User: The target is a P-II family nitrogen regulator from Acidithiobacillaceae.

Target sequence: MANAISWIRVTAIVRPQRMDQICDGLAELGVGGVTVSEVEGVGQQRGYSTLRSGAWYQSASHPKVQIETIVAADDADRVVALVTSNAATGEMGDGKIWLEPVLQVVSIREEDGS

Starting antibody Fv, numbered sequentially along each chain: VH: EVQLQQSGPVLVKPGASVKISCKASGYDFTKGFMHWVRQSNGKSLEWIGRINPEDGKTSYKHNFKDKASLTVDKSSSTAYMELHSLTSEDSAVYYCARRPDDYWGQGTTLTVSS VL: QAVVTQESALTTSPGETVTLTCRSSTGAVADNGIANWVQEKPDHLFTGLIAGNTYRIPGVPARFSGSLIGDKAALTITGAQTEDEAIYFCALNINKQAVFGGGTKLTVL

Predicted structure:
Amino acid sequence: MANAISWIRVTAIVRPQRMDQICDGLAELGVGGVTVSEVEGVGQQRGYSTLRSGAWYQSASHPKVQIETIVAADDADRVVALVTSNAATGEMGDGKIWLEPVLQVVSIREEDGS
Amino acid sequence: EVQLQQSGPVLVKPGASVKISCKASGYDFTKGFMHWVRQSNGKSLEWIGRINPEDGKTSYKHNFKDKASLTVDKSSSTAYMELHSLTSEDSAVYYCARRPDDYWGQGTTLTVSS
Amino acid sequence: QAVVTQESALTTSPGETVTLTCRSSTGAVADNGIANWVQEKPDHLFTGLIAGNTYRIPGVPARFSGSLIGDKAALTITGAQTEDEAIYFCALNINKQAVFGGGTKLTVL
């Protein structure tokens, strides 16, 4: 591990309602391939729901969206800022974003380039 | 250092077509949409459209859909905007920008005069 | 057809904090789009300031900050300087298109 990190994987877990505006922004930044998955969140966001009787109960999990992309290291801060600002509602359960170094990125098929 | 160098000023008669170039350097040209914007007589800016240099896909503001044609040449890292059926109302300074929030070209003055 | 509205002009003094706003006719900026801020100085000199609502472009002075306030995007200049006299445009990405506001002329006296 001798050198500067060239690539960073950005992973965010966000509210489903914020997925479209986040993905639109990522496309605008020109980031390569964005992967989106439906996931369930379990943790500090315990959500309280009313029973049909009107009483409260805790939900064990909540629907979330996982958004993942690999970007050049120089773009990572900009991607984090975009995702964070568009994911936040100010309420508990807005999600998390984290960064991981990527050693190498290899395209599986031949590049268009003529 | 990121630079966007546009072609020089153009004087044409009504009905003509012109092609404005925007040569990019200092970054991977395929990363980031190229936008085109115009400013008429020191007025507000009008967004014309954008192109993804990776795959050549475009989107246009509705009123420019028949006025402008955007292309790229990846081998020369150059974006092009062709403007059709020019009228005096098309006289403006035209800019390329690597996203409106990023680096801008120096502008190309287009004068359409009888 | 979104309309993006900015103050037409604002006046401030050196050292003061001033906030420029950007509103979309289609609803709250946080729900509908992503705001970018650009500065125009004389001789058509355009410089990007803020991307993605809040990200300050590298090289932009720290006195510039972007935020979302209520339904609007905001550009705040904390401790305005005389060289900040310029026209400031907000551009919103709405429905995959960029829509510019009319620009705010900031005078620093």

Reply: All structures and binding effects here come from computer modelling, not from measurement.

User: The first step is heavy Pro100→Leu, in CDR-H3, where the proline only grazes target Glu28. What happens?

Reply: The replacement is predicted to strengthen binding and is kept. The leucine makes no lasting contact, while heavy Arg99 stops leaning on target Glu28 and light Ile34 leaves target Asn86. The contacts don't explain the gain, though removing proline may let the loop settle differently.

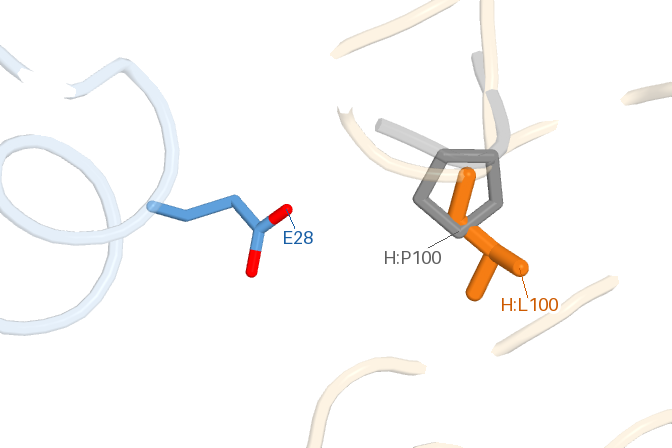
Heavy Pro100→Leu beside target Glu28, with the old side chain gray, the new one orange and the target blue. The close-ups each come from a single predicted structure, whose polar contacts are dashed; the description keeps to bonds found in a majority of the models.

User: Heavy Phe33, in CDR-H1, rests against target Ala27 and Glu28, with a backbone hydrogen bond to the latter. What about Phe33→Met?

Reply: Predicted binding strengthens, so methionine stays. It preserves those contacts, and heavy Lys31 gains a salt bridge to target Asp75. A flexible chain may fit against this helix more easily than a rigid ring.

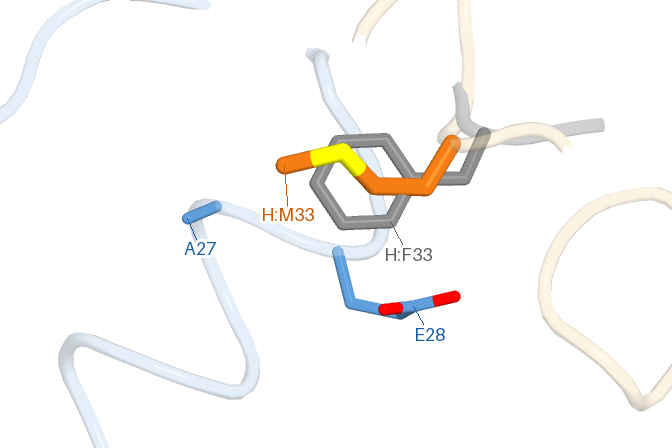
Heavy Phe33→Met with target Ala27 and Glu28.

User: And heavy Lys31→Met, replacing the lysine that now pairs with target Asp75?

Reply: This is predicted to weaken binding, so lysine remains. Methionine lies against target Val31, and heavy Arg99 takes over Asp75. Heavy Gly32 shifts its backbone hydrogen bond from target Leu29 to Gly30, and heavy Met33 loses its hold on target Ala27 and the Glu28 backbone. A nonpolar residue here may pull the loop out of position.

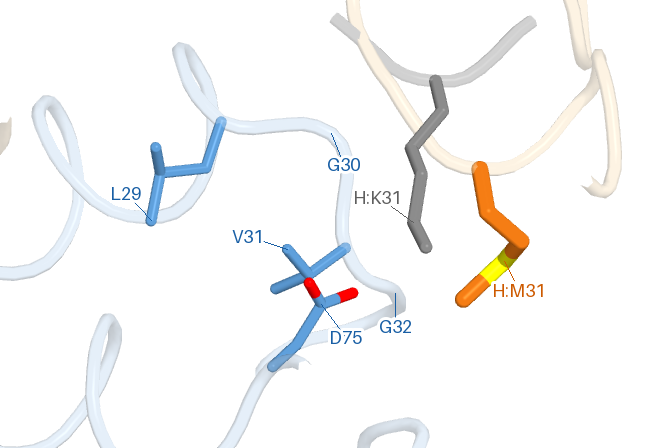
Heavy Lys31→Met with target Leu29, Gly30, Val31 and Asp75.

User: Heavy Asp102, in CDR-H3, forms a salt bridge with target Arg78. How does Asp102→Tyr fare?

Reply: It is predicted to weaken binding greatly and is dropped. The modelling yields no reliable bound arrangement, so new contacts can't be read. Heavy Arg98 and Arg99 also lie near target Arg78, and the aspartate probably helps offset that cluster of positive charge.

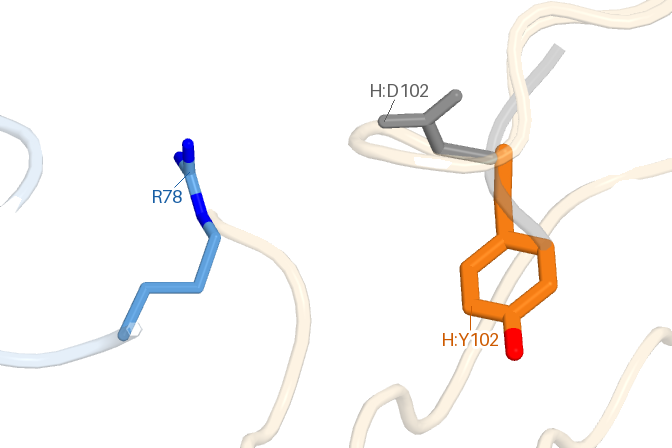
Heavy Asp102→Tyr beside target Arg78.

User: What of light Tyr55→Gln? This CDR-L2 tyrosine lies against target Arg78 and Ala81.

Reply: The replacement is expected to weaken binding, and tyrosine stays. Glutamine reaches only Arg78. Heavy Arg50 gains a salt bridge to target Asp24, but light Ile34 leaves target Leu82 and heavy Gly32 loses its bond to target Leu29. The broad ring probably seats the antibody on this helix better than a slim polar chain.

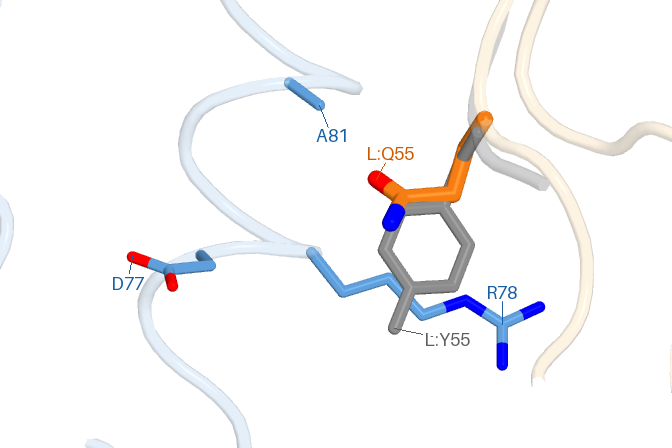
Light Tyr55→Gln with target Asp77, Arg78 and Ala81.

User: Heavy Arg99 touches target Leu29 and hydrogen-bonds to its backbone, but sits near the similarly charged target Arg78. What does Arg99→Trp do?

Reply: Predicted binding weakens sharply, with no trustworthy placement of the antibody, so arginine is retained. Its reach and hydrogen bonding seem to outweigh any repulsion, or the bulky indole may simply not fit.

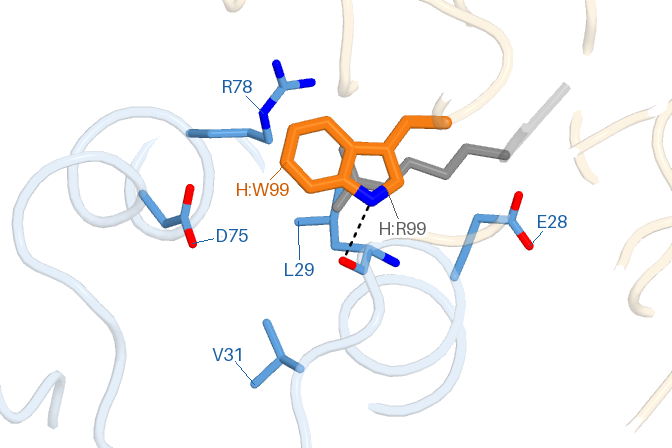
Heavy Arg99→Trp with target Glu28, Leu29, Asp75 and Arg78.

User: Next is heavy Glu54→Lys + light Asn93→Leu. The glutamate, in CDR-H2, has no regular target partner, and the asparagine, in CDR-L3, brushes target Glu28.

Reply: Together they are predicted to strengthen binding, and both join the best design so far. Heavy Lys54 skims target Gly30 and Val31, while light Leu93 nestles against target Glu28. A charge reversal near an acidic surface could help, as could the added packing, but their effects can't be separated.

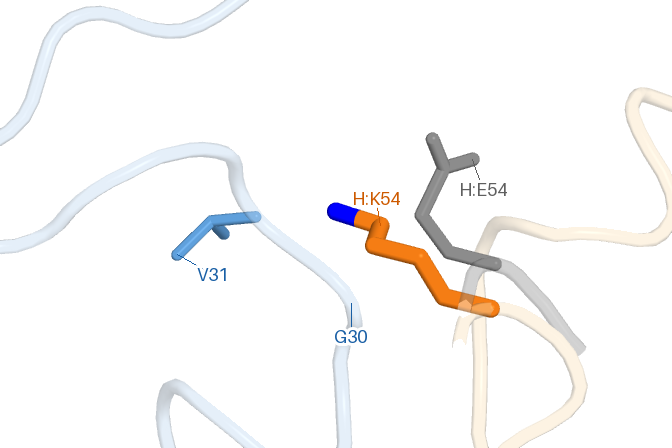
Heavy Glu54→Lys with target Gly30 and Val31.

User: Does heavy Met34→Leu matter? The methionine is in CDR-H1 but doesn't engage the target.

Reply: Predicted binding is essentially unchanged, and methionine stays. Leucine doesn't engage the target either, so the position probably just supports the antibody's fold.

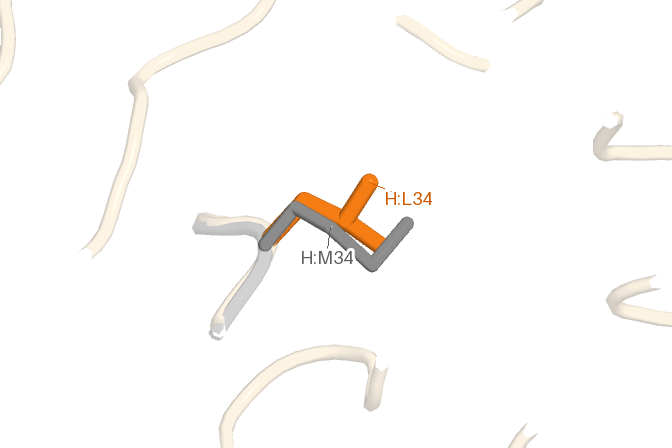
Heavy Met34→Leu, with no target residue near enough to show.

User: Heavy Asp101, in CDR-H3, also has a salt bridge with target Arg78. What follows from Asp101→Leu?

Reply: It is predicted to strengthen binding and is carried forward. Leu101 has no persistent target contact, but heavy Arg99 now pairs with target Asp75, and heavy Leu100 presses on target Glu28 and gains a backbone-mediated hydrogen bond to it. The benefit is probably indirect, with the loop resettling while heavy Asp102 still serves Arg78.

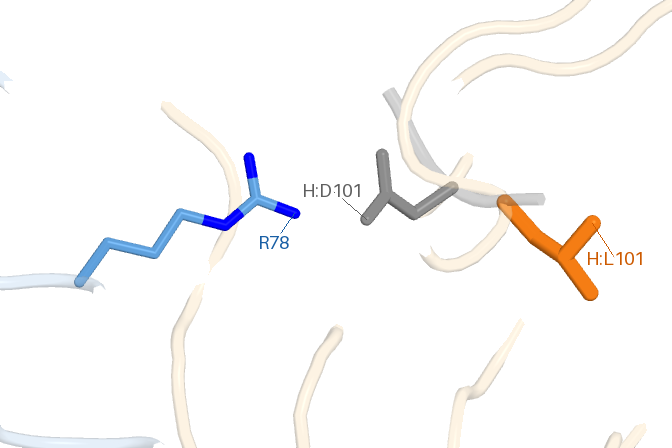
Heavy Asp101→Leu beside target Arg78.

User: Heavy Gly32, in CDR-H1, lightly touches the target from Ala27 through Gly30. What about Gly32→Lys?

Reply: The replacement is predicted to weaken binding severely, so glycine remains. Lysine grazes only target Leu29. Heavy Met33 loses its backbone bond to target Glu28 and heavy His35 its packing there, although light Tyr55 gains a hydrogen bond to target Arg78. There is probably no room for a long side chain where the backbones approach so closely.

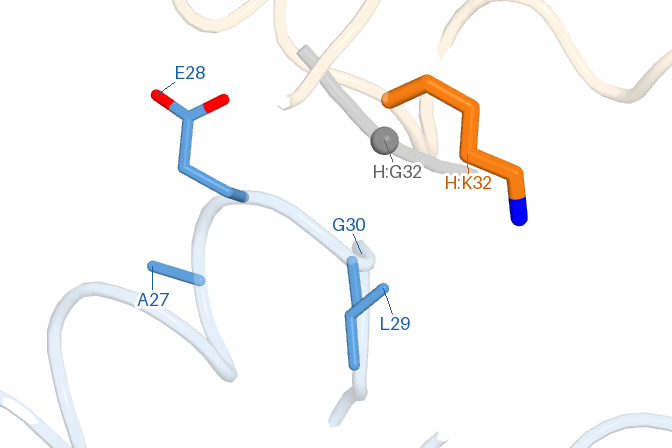
Heavy Gly32→Lys with target Ala27, Glu28, Leu29 and Gly30.

User: And heavy Asn52→Asp, at a CDR-H2 position with no consistent target contact?

Reply: Binding is expected to stay about level, and the replacement isn't adopted. Aspartate finds no partner either, so its charge presumably has little to act on.

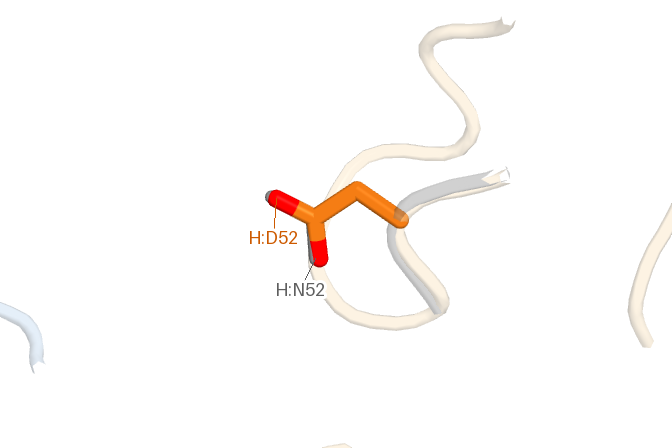
Heavy Asn52→Asp, with no target residue within drawing range.

User: Light Thr54, in CDR-L2, just reaches target Ala81 and Ser85. How does Thr54→Ser do?

Reply: It makes no real difference to predicted binding, so threonine stays. Serine brushes only Ser85, and light Tyr55 slips off target Ala81. The threonine's methyl group apparently contributes little.

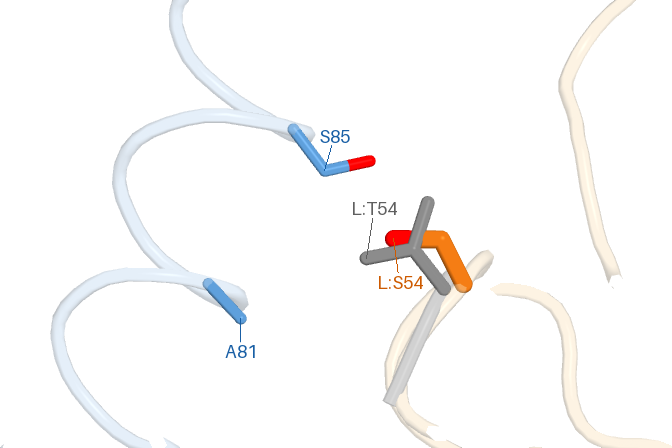
Light Thr54→Ser with target Ala81 and Ser85.

User: Light Asn95→Asp changes a CDR-L3 residue that skims target Asp24. What is the effect?

Reply: Predicted binding holds roughly steady, and asparagine is retained. The aspartate skims Asp24 too, perhaps too loosely for the two negative charges to cost much.

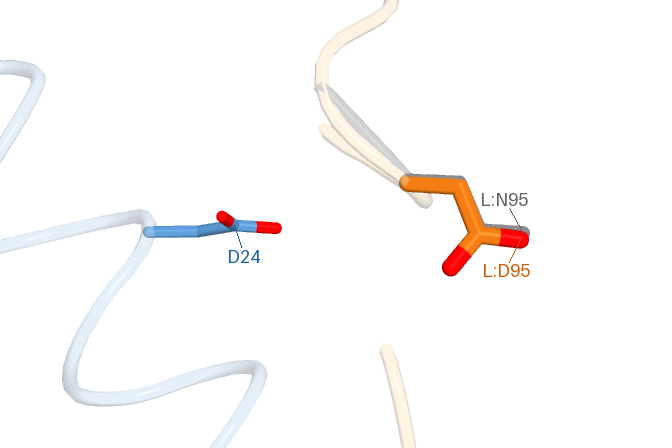
Light Asn95→Asp beside target Asp24.

User: Heavy Arg50, in CDR-H2, forms salt bridges with target Asp24 and Glu28. What happens with Arg50→His?

Reply: The prediction shows little change in binding, so arginine stays. Histidine hydrogen-bonds to Glu28, and light Lys96 picks up a salt bridge to Asp24. Both acids still have partners, which may make up for the loss.

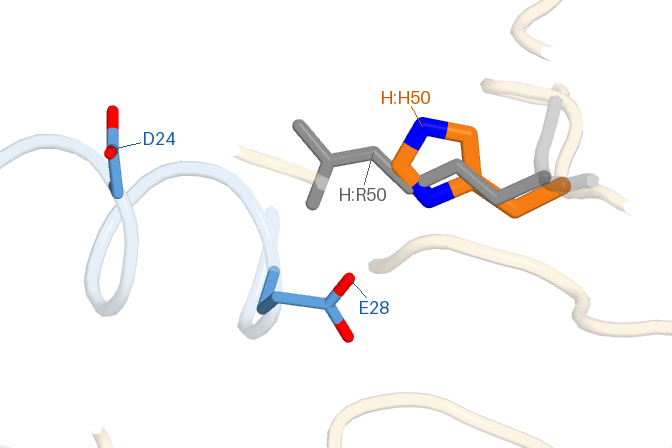
Heavy Arg50→His with target Asp24 and Glu28.

User: Light Leu93 now sits against target Asp24 and Glu28. What about Leu93→Val?

Reply: Binding is predicted to be much the same, and leucine remains. The shorter valine only grazes Glu28, which suggests that close packing here isn't essential.

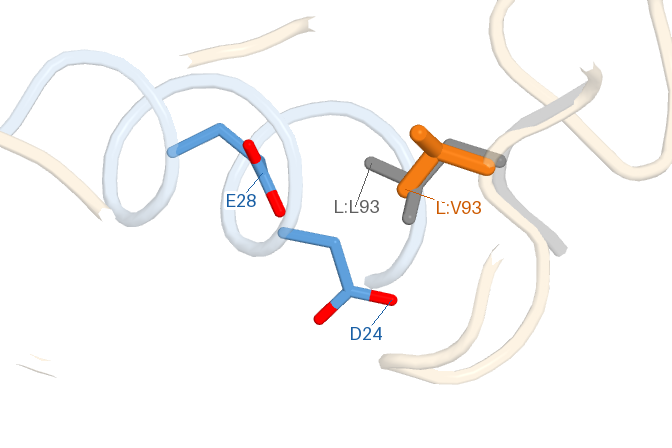
Light Leu93→Val with target Asp24 and Glu28.

User: Heavy Lys31 lies against target Gly30 and pairs with target Asp75. How does Lys31→Gln compare?

Reply: It leaves predicted binding about where it is, and lysine stays. Glutamine makes only faint contact with target Leu29, Gly30 and Asp75. The salt bridge thus looks dispensable, at least now that heavy Arg99 also reaches Asp75. Given the methionine result, polarity may matter more here than charge.

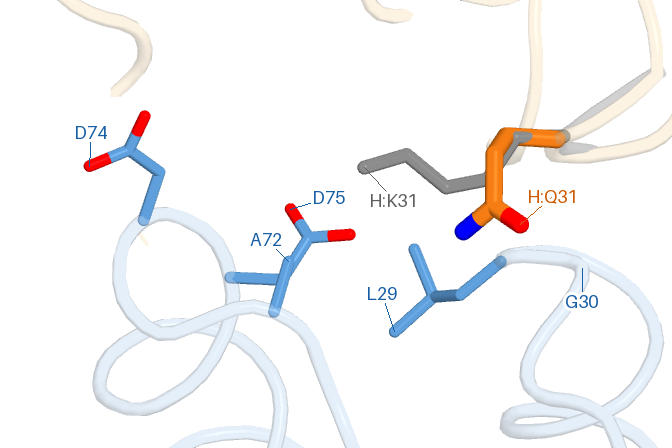
Heavy Lys31→Gln with target Leu29, Gly30 and Asp75.

User: And light Thr54→Tyr, where the threonine has slight contact with target Ala81 and Ser85?

Reply: This is predicted to weaken binding and is set aside. Tyrosine lies against Ser85, and light Ile34 gains contact with target Asn86. Added contacts don't account for a loss, but since serine is tolerated, the ring may be too large for this spot.

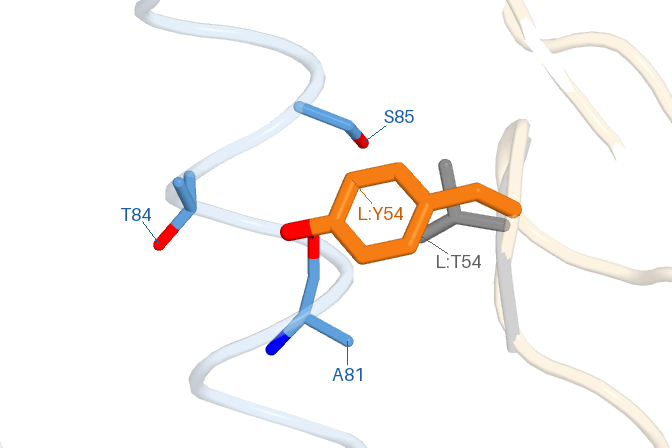
Light Thr54→Tyr with target Ala81, Thr84 and Ser85.

User: Which design is best overall?

Reply: The one with heavy Phe33→Met + heavy Glu54→Lys + heavy Pro100→Leu + heavy Asp101→Leu + light Asn93→Leu. It is predicted to bind far more strongly than the start, with a confidently modelled interface.

Its sequence: VH: EVQLQQSGPVLVKPGASVKISCKASGYDFTKGMMHWVRQSNGKSLEWIGRINPKDGKTSYKHNFKDKASLTVDKSSSTAYMELHSLTSEDSAVYYCARRLLDYWGQGTTLTVSS VL: QAVVTQESALTTSPGETVTLTCRSSTGAVADNGIANWVQEKPDHLFTGLIAGNTYRIPGVPARFSGSLIGDKAALTITGAQTEDEAIYFCALLINKQAVFGGGTKLTVL

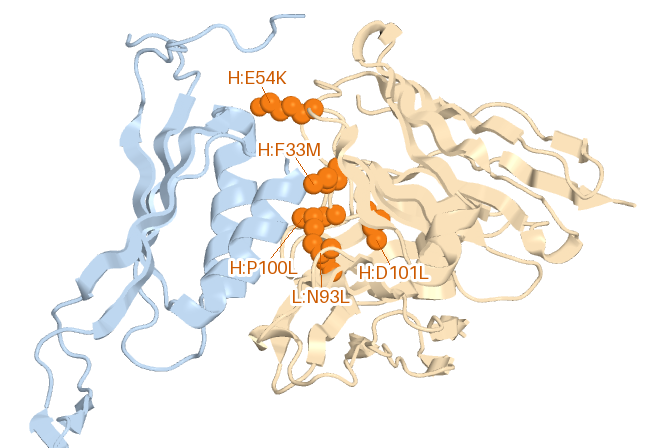
The whole final complex, with the target pale blue, the antibody pale orange and the changed side chains as orange spheres.

User: What does this target want from a binder?

Reply: The predictions favor a close fit around target Ala27 to Gly30, with Glu28 as the hub. That means glycine at heavy 32, methionine rather than phenylalanine at heavy 33, and a polar residue at heavy 31. Heavy His35 and Arg50 supply polar partners for Glu28, and histidine also serves at heavy 50.

In CDR-H3, they favor arginine at heavy 99 for target Leu29 and Asp75, leucines at heavy 100 and 101, and aspartate at heavy 102 for target Arg78. The two original aspartates both pair with Arg78, yet only heavy 101 proves replaceable here.

On the light chain, they favor tyrosine at 55 against target Arg78 and Ala81, and a small residue at 54. Leucine or valine suits light 93, though the gain with leucine comes only alongside heavy Lys54. Light Asp31 pairs with target Arg18 and light Asn53 hydrogen-bonds to target Ser85, but neither is varied.

The replacements to avoid are, above all, lysine at heavy 32, tryptophan at heavy 99 and tyrosine at heavy 102, followed by methionine at heavy 31, tyrosine at light 54 and glutamine at light 55.